# Reading a nanobody interface, change by change

The target is a *Corynebacterium* protein containing a glycogen debranching enzyme N-terminal domain.

Target sequence: MIWRDNLLIREDDDPPAEGGARLAAVEDGTLRFGATPLRFTSGNPADLRAEGAHGEQFAVRKTSFTVARYAADCNGAAYELNRTGLRPRREIVDAQGNIVALTVARANGDLAVTVPREITLDIVFMTWCLTLIDAPVRRTRY

Starting nanobody (VHH): QVQLVESGGGLVQAGGSLRLSCAASGSTGIIDIMGWYRQAPGKQRELVAAIAISGVIAYADSVKGRFTLSRDNAKNTVYLQMNSLKPEDTAVYYCNVEADREYWGQGTQVTVSS

Here is the predicted structure of the unmutated complex.
């Protein structure tokens, strides 16, 4: 799946019905995954924050001097978003050490997302934040 | 720019094994991720296994411990060793590559009879 512009979509061999591959969107400072909204309260690439409808706190923060390491707290769930090579690539790891997503930033500003398990609100939030961190051209648009 | 050639599918009895291979050609760029997805009739396409250029491998929970993904970097080829096959593994298996963009194979049928 891929973050392209403001949409998280599946890339299918045949085009599905319009909007059928859409998993999430970010519009007017709000991320929507299904019926669930997260409102961004900070757009700082070193400290991105959002709030859920019931006050749930979501954050992605830089934890190293460089962009090599970020940490997330998604309503109490902890993750690490670590860069793994020369290109902007990350492994997202939960508190148990499980890989929950792999990300690759493309030169055009797209973010490729590979999810070995079920896609979650936490993954959608963290990977949107990574579009702003790993594809700096997006920061001038979003 | 990248073409994917898949092989190794077929019909096998439950408890049997198959080995899928996928060779990527035509690319002169970096291949960041190679792996396999599968799609059963009436279901969404799901990740089976993927290997990142770092050597990190992610498996779907349903195949962990039964399937082994490996990569031959010299040949730009990935192999999926499928052991202890179950009827639930019946699907079309698609090679997938993340390089300059995403590339898909044509798919190979795996059928596991009970």
């Amino acid at each position: 799946m891929i973050w392209r512009d403001n949409l998280l979509i599946r890339e299918d061999d045949d085009p599905p019905a319009e909007g059928g591959a859409r998993l999430a969107a970010v519009e007017d400072g709000t991320l929507r995954f299904g019926a669930t909204p997260l409102r961004f309260t900070s757009g700082n690439p070193a400290d991105l924050r959002a709030e859920g409808a019931h006050g749930e706190q979501f954050a992605v923060r830089k934890t190293s001097f460089t962009v090599a390491r970020y940490a997330a707290d998604c309503n109490g769930a902890a993750y690490e978003l670590n860069r793994t090579g020369l290109r902007p690539r990350r492994e997202i790891v939960d508190a148990q050490g499980n890989i929950v997503a792999l990300t690759v930033a493309r030169a055009n500003g797209d973010l490729a997302v590979t999810v070995p398990r079920e896609i979650t609100l936490d993954i959608v939030f963290m990977t949107w934040c990574l579009t702003l961190i790993d594809a700096p051209v997006r920061r001038t648009r979003y | 720019q990248v073409q994917l050639v898949e092989s190794g599918g077929g019909l096998v009895q439950a408890g049997g094994s198959l080995r899928l291979s996928c060779a990527a050609s035509g690319s002169t760029g970096i291949i960041d991720i190679m792996g396999w997805y599968r799609q059963a009739p009436g279901k969404q396409r799901e990740l089976v296994a993927a290997i990142a250029i770092s050597g990190v491998i992610a498996y779907a929970d349903s195949v962990k411990g039964r399937f082994t993904l490996s990569r031959d970097n010299a040949k730009n080829t990935v192999y999926l060793q499928m052991n202890s096959l179950k009827p639930e593994d019946t699907a079309v298996y698609y090679c997938n590559v993340e390089a300059d963009r995403e590339y898909w194979g044509q798919g190979t049928q795996v059928t596991v009879s009970s």

The site spans strands and loops of the target. It combines hydrophobic Leu102, Val104 and Pro116 with positive Arg87, Arg89 and Arg106 and negative Glu91.

Numbering is sequential along each chain and follows no antibody scheme. Each trial changes the reference, meaning the best binder design so far. All structures and binding effects here, however plausible, are computed rather than measured.

## Trial 1

The changes are p.Asp32Gly and p.Ala99Ile. In CDR1, Asp32 forms salt bridges with target Arg87 and Arg89 and touches Val104; in CDR3, Ala99 grazes Arg87. Would you keep this variant or drop it?

Drop it; predicted binding suffers greatly, and no reliable bound arrangement emerges. Losing the salt bridges is a plausible cause, though the bulkier isoleucine may contribute.

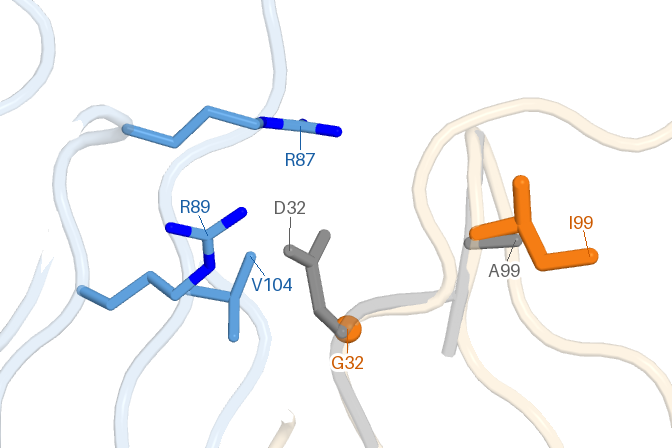
Changes p.Asp32Gly and p.Ala99Ile overlaid on the reference pose, with old side chains gray, new ones orange, and target Arg87, Arg89 and Val104 blue. Throughout, dashed lines are the polar contacts of just the one model drawn; only those that persist from model to model count as bonds in the text.

## Trial 2

In CDR2, p.Ser54Glu replaces a hydrogen-bond partner of target Glu91, and p.Ala58Glu replaces a residue resting against target Pro116. Would discarding this variant mean missing a better predicted binder?

No; computed binding declines sharply, with no convincing complex. A long, charged side chain may fit poorly beside Pro116, but neither change is tested alone.

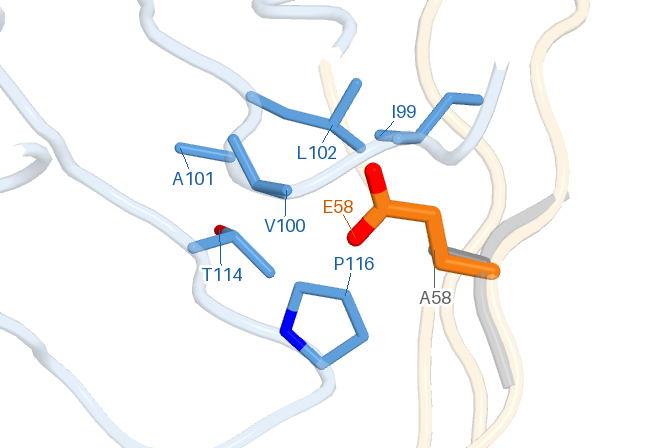
Change p.Ala58Glu overlaid on the reference pose, near target Ile99, Leu102 and Pro116.

## Trial 3

Binder Ile30 lies against target Arg87, while binder Ile57 makes no lasting contact. Do p.Ile30Leu and p.Ile57Tyr together disrupt association?

Yes, modelled association is severely disrupted, leaving the binder's placement uncertain. The original contacts do not readily explain so large a loss.

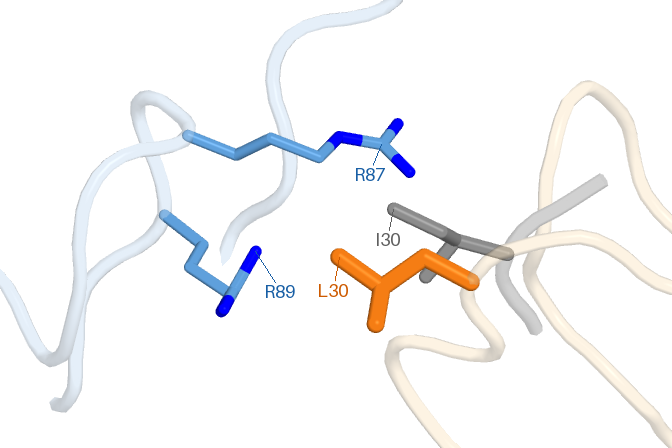
Change p.Ile30Leu beside target Arg87 and Arg89.

## Trial 4

Ile33 in CDR1 sits on target Leu102 and Val104. Would one anticipate a fall in predicted binding with p.Ile33Arg?

Yes, predicted binding is far weaker, and no dependable pose appears. Arginine probably brings too much length and charge to this hydrophobic patch.

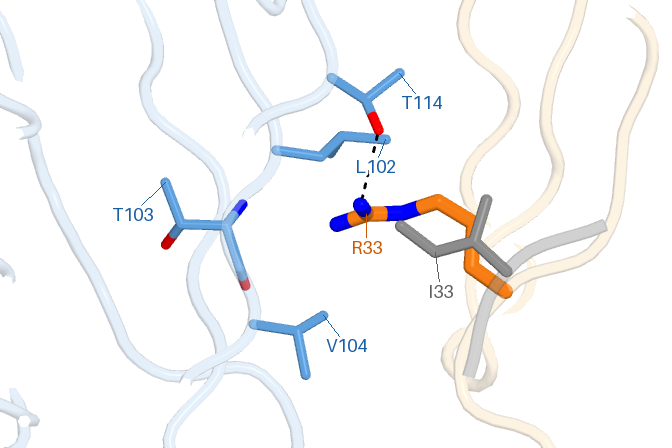
Change p.Ile33Arg with target Leu102, Val104 and Thr114.

## Trial 5

Binder Ser54 hydrogen-bonds to target Glu91. What happens to binding with p.Ser54Asp?

It is predicted to deteriorate greatly, without a settled complex. The short aspartate may hold its negative charge too close to Glu91, replacing a hydrogen bond with repulsion.

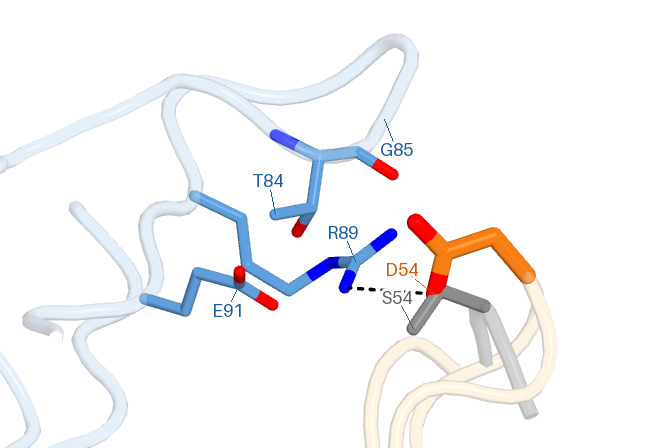
Change p.Ser54Asp among target Thr84, Arg89 and Glu91.

## Trial 6

Binder Ile30 contacts target Arg87, and Asp100 in CDR3 only brushes target Arg106. Would p.Ile30Gln with p.Asp100Gln tighten or loosen the grip?

Tighten it, by prediction, and this variant becomes the reference. Gln30 stays against Arg87 and hydrogen-bonds to target Arg87 and Arg89, while Gln100 hydrogen-bonds to the backbone of target Ala107. Glutamine's amide can both donate and accept hydrogen bonds, but this trial cannot show which change helps.

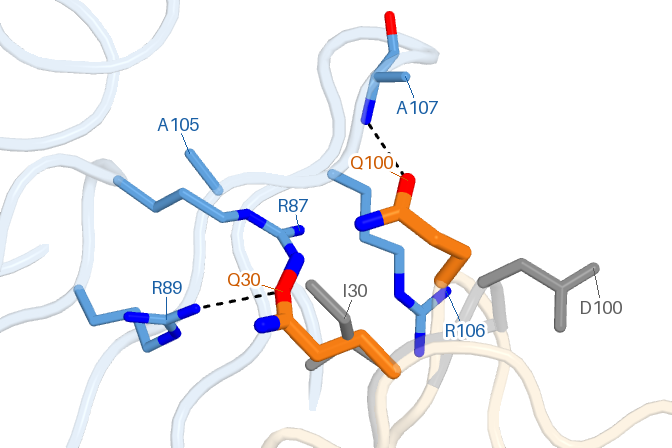
Changes p.Ile30Gln and p.Asp100Gln with target Arg87, Arg89, Arg106 and Ala107.

## Trial 7

The changes p.Gln30Val and p.Gln100Trp replace the glutamines bonded to the target's Arg87, Arg89 and Ala107 backbone. Is this variant one to keep or drop?

Drop it; expected binding is much poorer, and the binder finds no clear position. Both amides are gone, and tryptophan may also crowd the loop at Ala107.

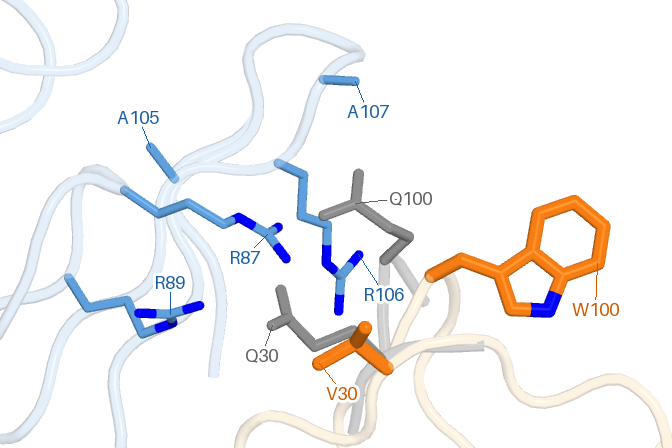
Changes p.Gln30Val and p.Gln100Trp overlaid on the reference pose, near target Arg87, Arg89 and Ala107.

## Trial 8

Binder Ile33 covers target Leu102 and Val104, while Tyr59 in CDR2 skims target Pro116. Would passing over p.Ile33Met with p.Tyr59Ile mean missing a better predicted binder?

No; modelled binding falls steeply, with no trustworthy pose. Flexible methionine may fit the patch less snugly, or losing tyrosine may unsettle CDR2.

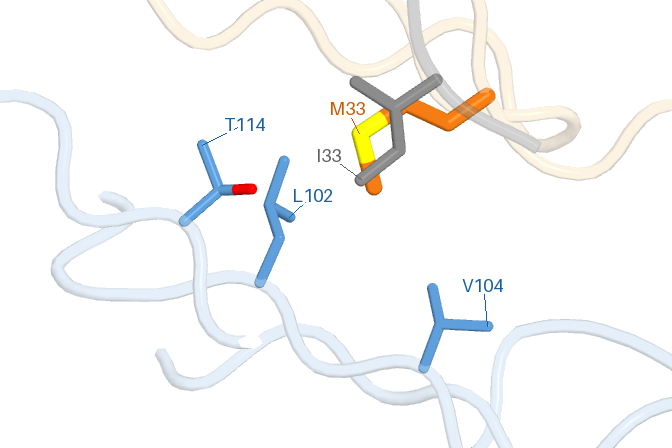
Change p.Ile33Met facing target Leu102, Val104 and Thr114.

## Trial 9

In CDR2, Ile53 leans on target Arg89 and Ser54 hydrogen-bonds to target Glu91. Does combining p.Ile53Asp and p.Ser54Gln disrupt association?

Yes, computed association is badly disrupted, and no firm arrangement results. Aspartate could in principle pair with Arg89, but isoleucine's nonpolar contact may matter more. The glutamine's share is unknown.

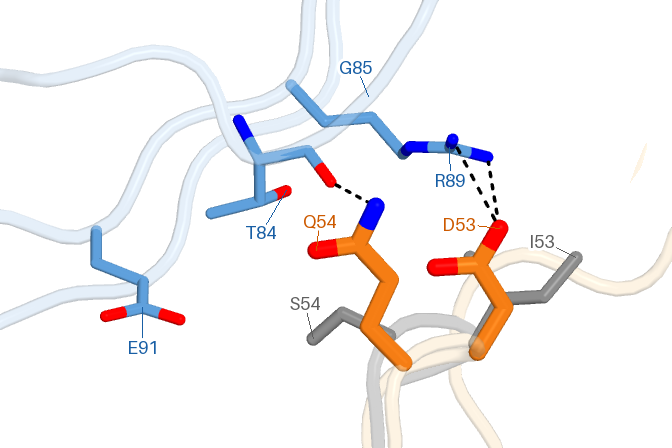
Changes p.Ile53Asp and p.Ser54Gln near target Thr84, Arg89 and Glu91.

## Trial 10

The single change p.Ile53Thr alters the same contact with target Arg89. Would this variant be expected to bind less well than the reference?

Yes, expected binding is much weaker, with no well-defined complex. Threonine is branched like isoleucine but smaller and polar, suggesting that this position needs hydrophobic bulk against the arginine.

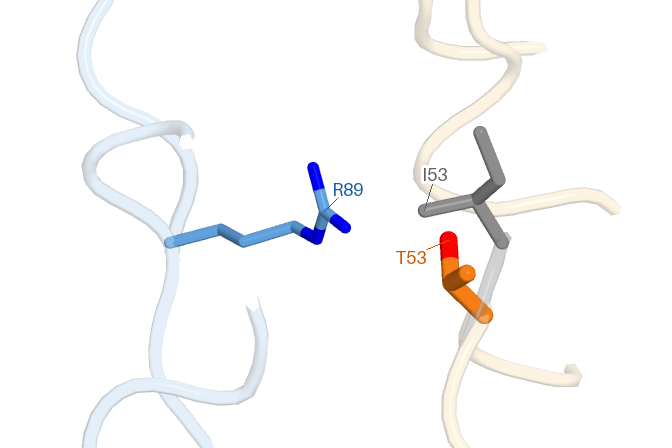
Change p.Ile53Thr beside target Arg89.

## Trial 11

In the reference, Ala99 has no persistent target contact, and Gln100 bonds to the backbone of target Ala107. What happens when the binder carries p.Ala99Val and p.Gln100Asp?

Modelled binding deteriorates severely, and the pose is unresolved. Aspartate is shorter and lacks glutamine's hydrogen-bond donor, so it may lose that backbone bond. Valine might also distort CDR3.

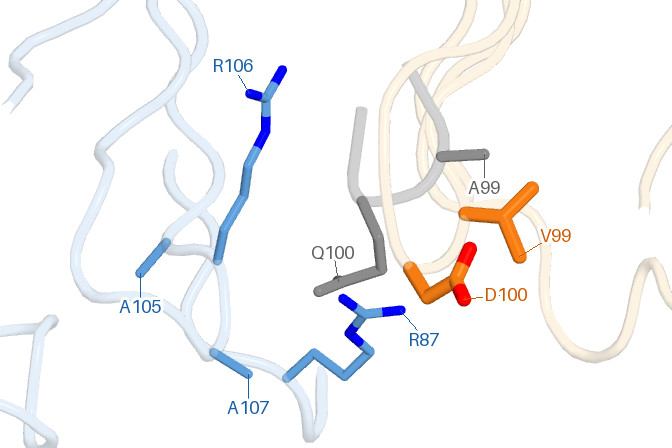
Changes p.Ala99Val and p.Gln100Asp with target Arg87, Arg106 and Ala107.

## Trial 12

The change p.Ile33Val trims one carbon from the side chain touching target Leu102 and Val104. Would it tighten or loosen the grip?

Loosen it greatly, according to the prediction, which yields no secure placement. Taken with the arginine and methionine variants, this suggests that the patch needs isoleucine's particular size and shape.

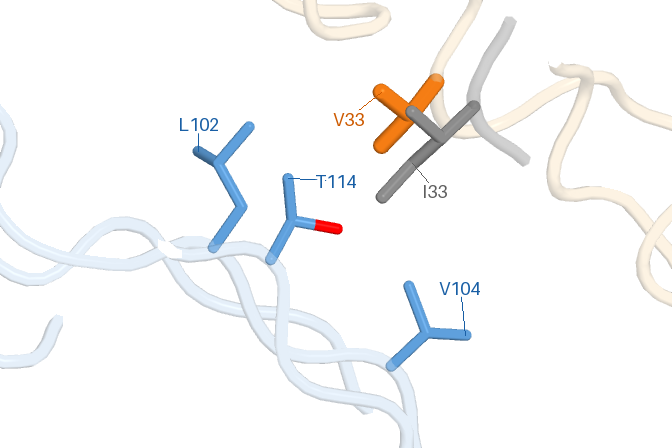
Change p.Ile33Val with target Leu102, Val104 and Thr114.

## Trial 13

In CDR3, Glu98 forms a salt bridge with target Arg106 and touches Val104 and Ala112. Binder Glu102 lies near the like-charged target Glu11. Would you keep p.Glu98Met with p.Glu102Tyr?

Drop it; predicted binding suffers greatly. Met98 rests on target Arg106 and Ala112, while Tyr102 touches Ala112 and hydrogen-bonds to the backbone of target Met1. Binder Gln100 loses its bond to target Ala107, and its own backbone bonds to Arg106. These new contacts apparently fail to repay the lost salt bridge and Ala107 bond.

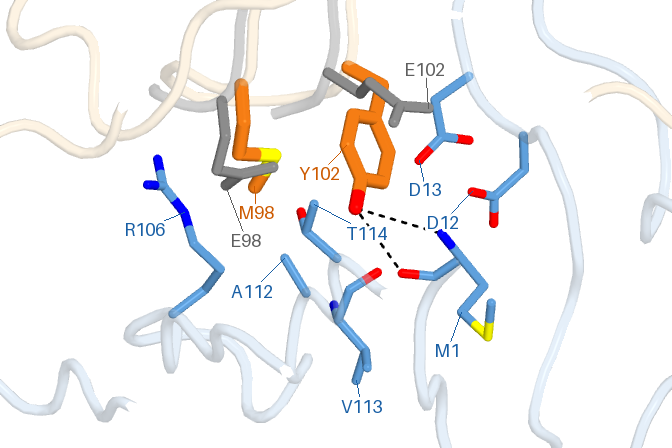
Changes p.Glu98Met and p.Glu102Tyr among target Met1, Arg106 and Ala112.

## Trial 14

In the reference, Asp32 forms a salt bridge with target Arg89 and lies against target Val104. Would leaving out p.Asp32Trp mean missing a better predicted binder?

No; computed binding drops sharply, with no credible pose. Tryptophan cannot form the salt bridge and is probably too large here.

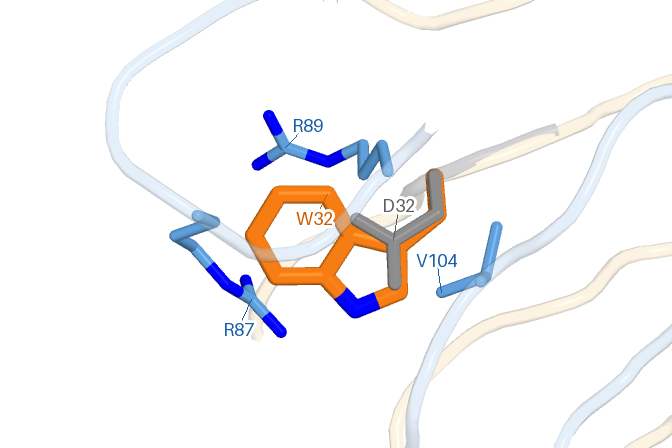
Change p.Asp32Trp overlaid on the reference pose, near target Arg87, Arg89 and Val104.

## Trial 15

The change p.Asp32Leu replaces the same partner of target Arg89 and Val104 with a nonpolar side chain of similar shape. Does it disrupt association?

Yes, predicted association is strongly disrupted, and the complex is ill-defined. The glycine, tryptophan and leucine variants differ widely in size but all lack the carboxylate, which points to the charge pairing as important.

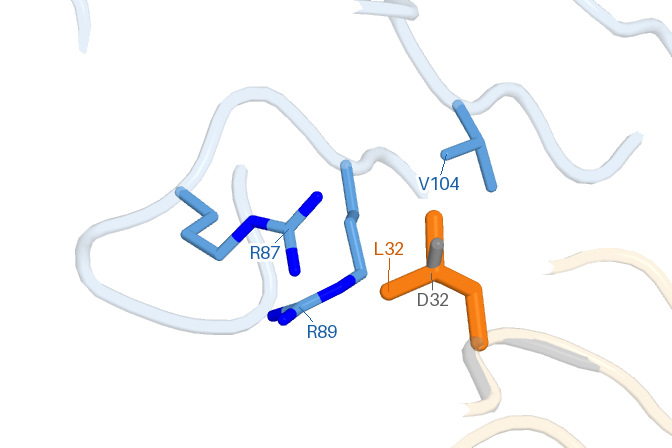
Change p.Asp32Leu overlaid on the reference pose, beside target Arg87, Arg89 and Val104.

## Trial 16

Binder Gln30 hydrogen-bonds to target Arg87 and Arg89, and p.Gln30Ile restores the starting residue. Would one anticipate a fall in predicted binding?

No; predicted binding is better, and this becomes the reference. Ile30 only grazes the two arginines, so its contacts do not explain the gain. The design now differs from the start solely by p.Asp100Gln, which singles out that change as the helpful one in trial 6.

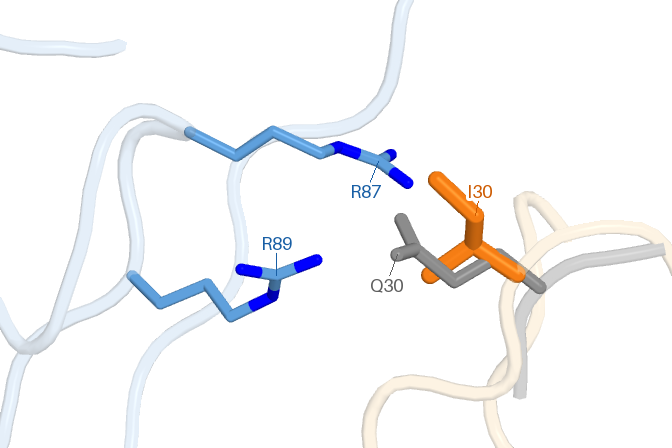
Change p.Gln30Ile beside target Arg87 and Arg89.

## Trial 17

In CDR2, Ala52 scarcely reaches target Leu102, and Ser54 hydrogen-bonds to target Glu91. What happens to binding with p.Ala52Leu and p.Ser54Glu?

It is predicted to improve greatly, and both changes are kept. Leu52 fits against target Thr84, Arg89 and Leu102. Glu54 hydrogen-bonds to Thr84, touches target Gly85 and forms a salt bridge with Arg89. Binder Ala58 also gains contact with target Ile99 and Leu102.

Leucine plausibly fills a gap, while glutamate may reach partners that the shorter aspartate of trial 5 cannot. Neither earns sole credit: Glu54 also appears in trial 2, where it lacks Leu52 and is accompanied by Glu58.

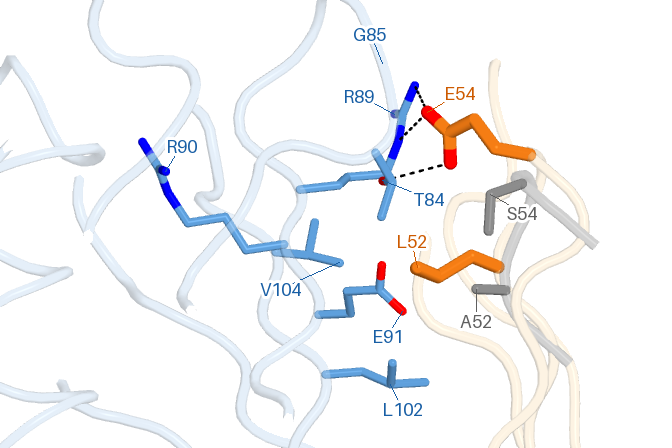
Changes p.Ala52Leu and p.Ser54Glu among target Thr84, Gly85, Arg89, Glu91 and Leu102.

## The resulting design

The best design overall comes from trial 17. It carries p.Ala52Leu, p.Ser54Glu and p.Asp100Gln, has a confidently modelled interface, and is predicted to bind far better than the start.

Final sequence: QVQLVESGGGLVQAGGSLRLSCAASGSTGIIDIMGWYRQAPGKQRELVAAILIEGVIAYADSVKGRFTLSRDNAKNTVYLQMNSLKPEDTAVYYCNVEAQREYWGQGTQVTVSS

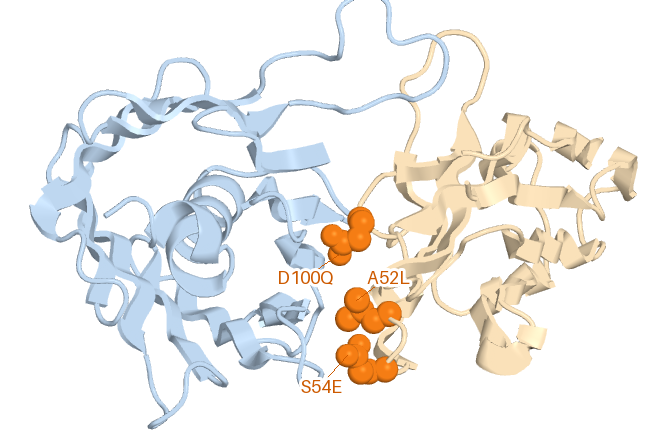
The whole final complex, with the target pale blue, the binder pale orange and side chains that differ from the start as orange spheres.

## What this target wants

The predictions favor closely fitted hydrophobic side chains: binder Ile33 on target Leu102 and Val104, Ile53 on target Arg89, and a small Ala58 against target Ile99, Leu102 and Pro116.

They also favor acids that reach the target's arginines, with binder Asp32 at Arg89 and Glu98 at Arg106. Binder Leu52 and Glu54 are favored as a pair, adding nonpolar contact and another salt bridge around Arg89. At binder position 100, they favor a neutral amide that reaches the target's Ala107 backbone.

They argue against removing the binder's charge at 32, reshaping 33, making 53 small and polar, or introducing aspartate alone at 54. Warnings against changing 58, 98 and 99 are less certain because they rest on paired changes. Extra hydrogen bonds are not sufficient grounds for a change: at position 30, the predictions prefer isoleucine to a glutamine that makes them.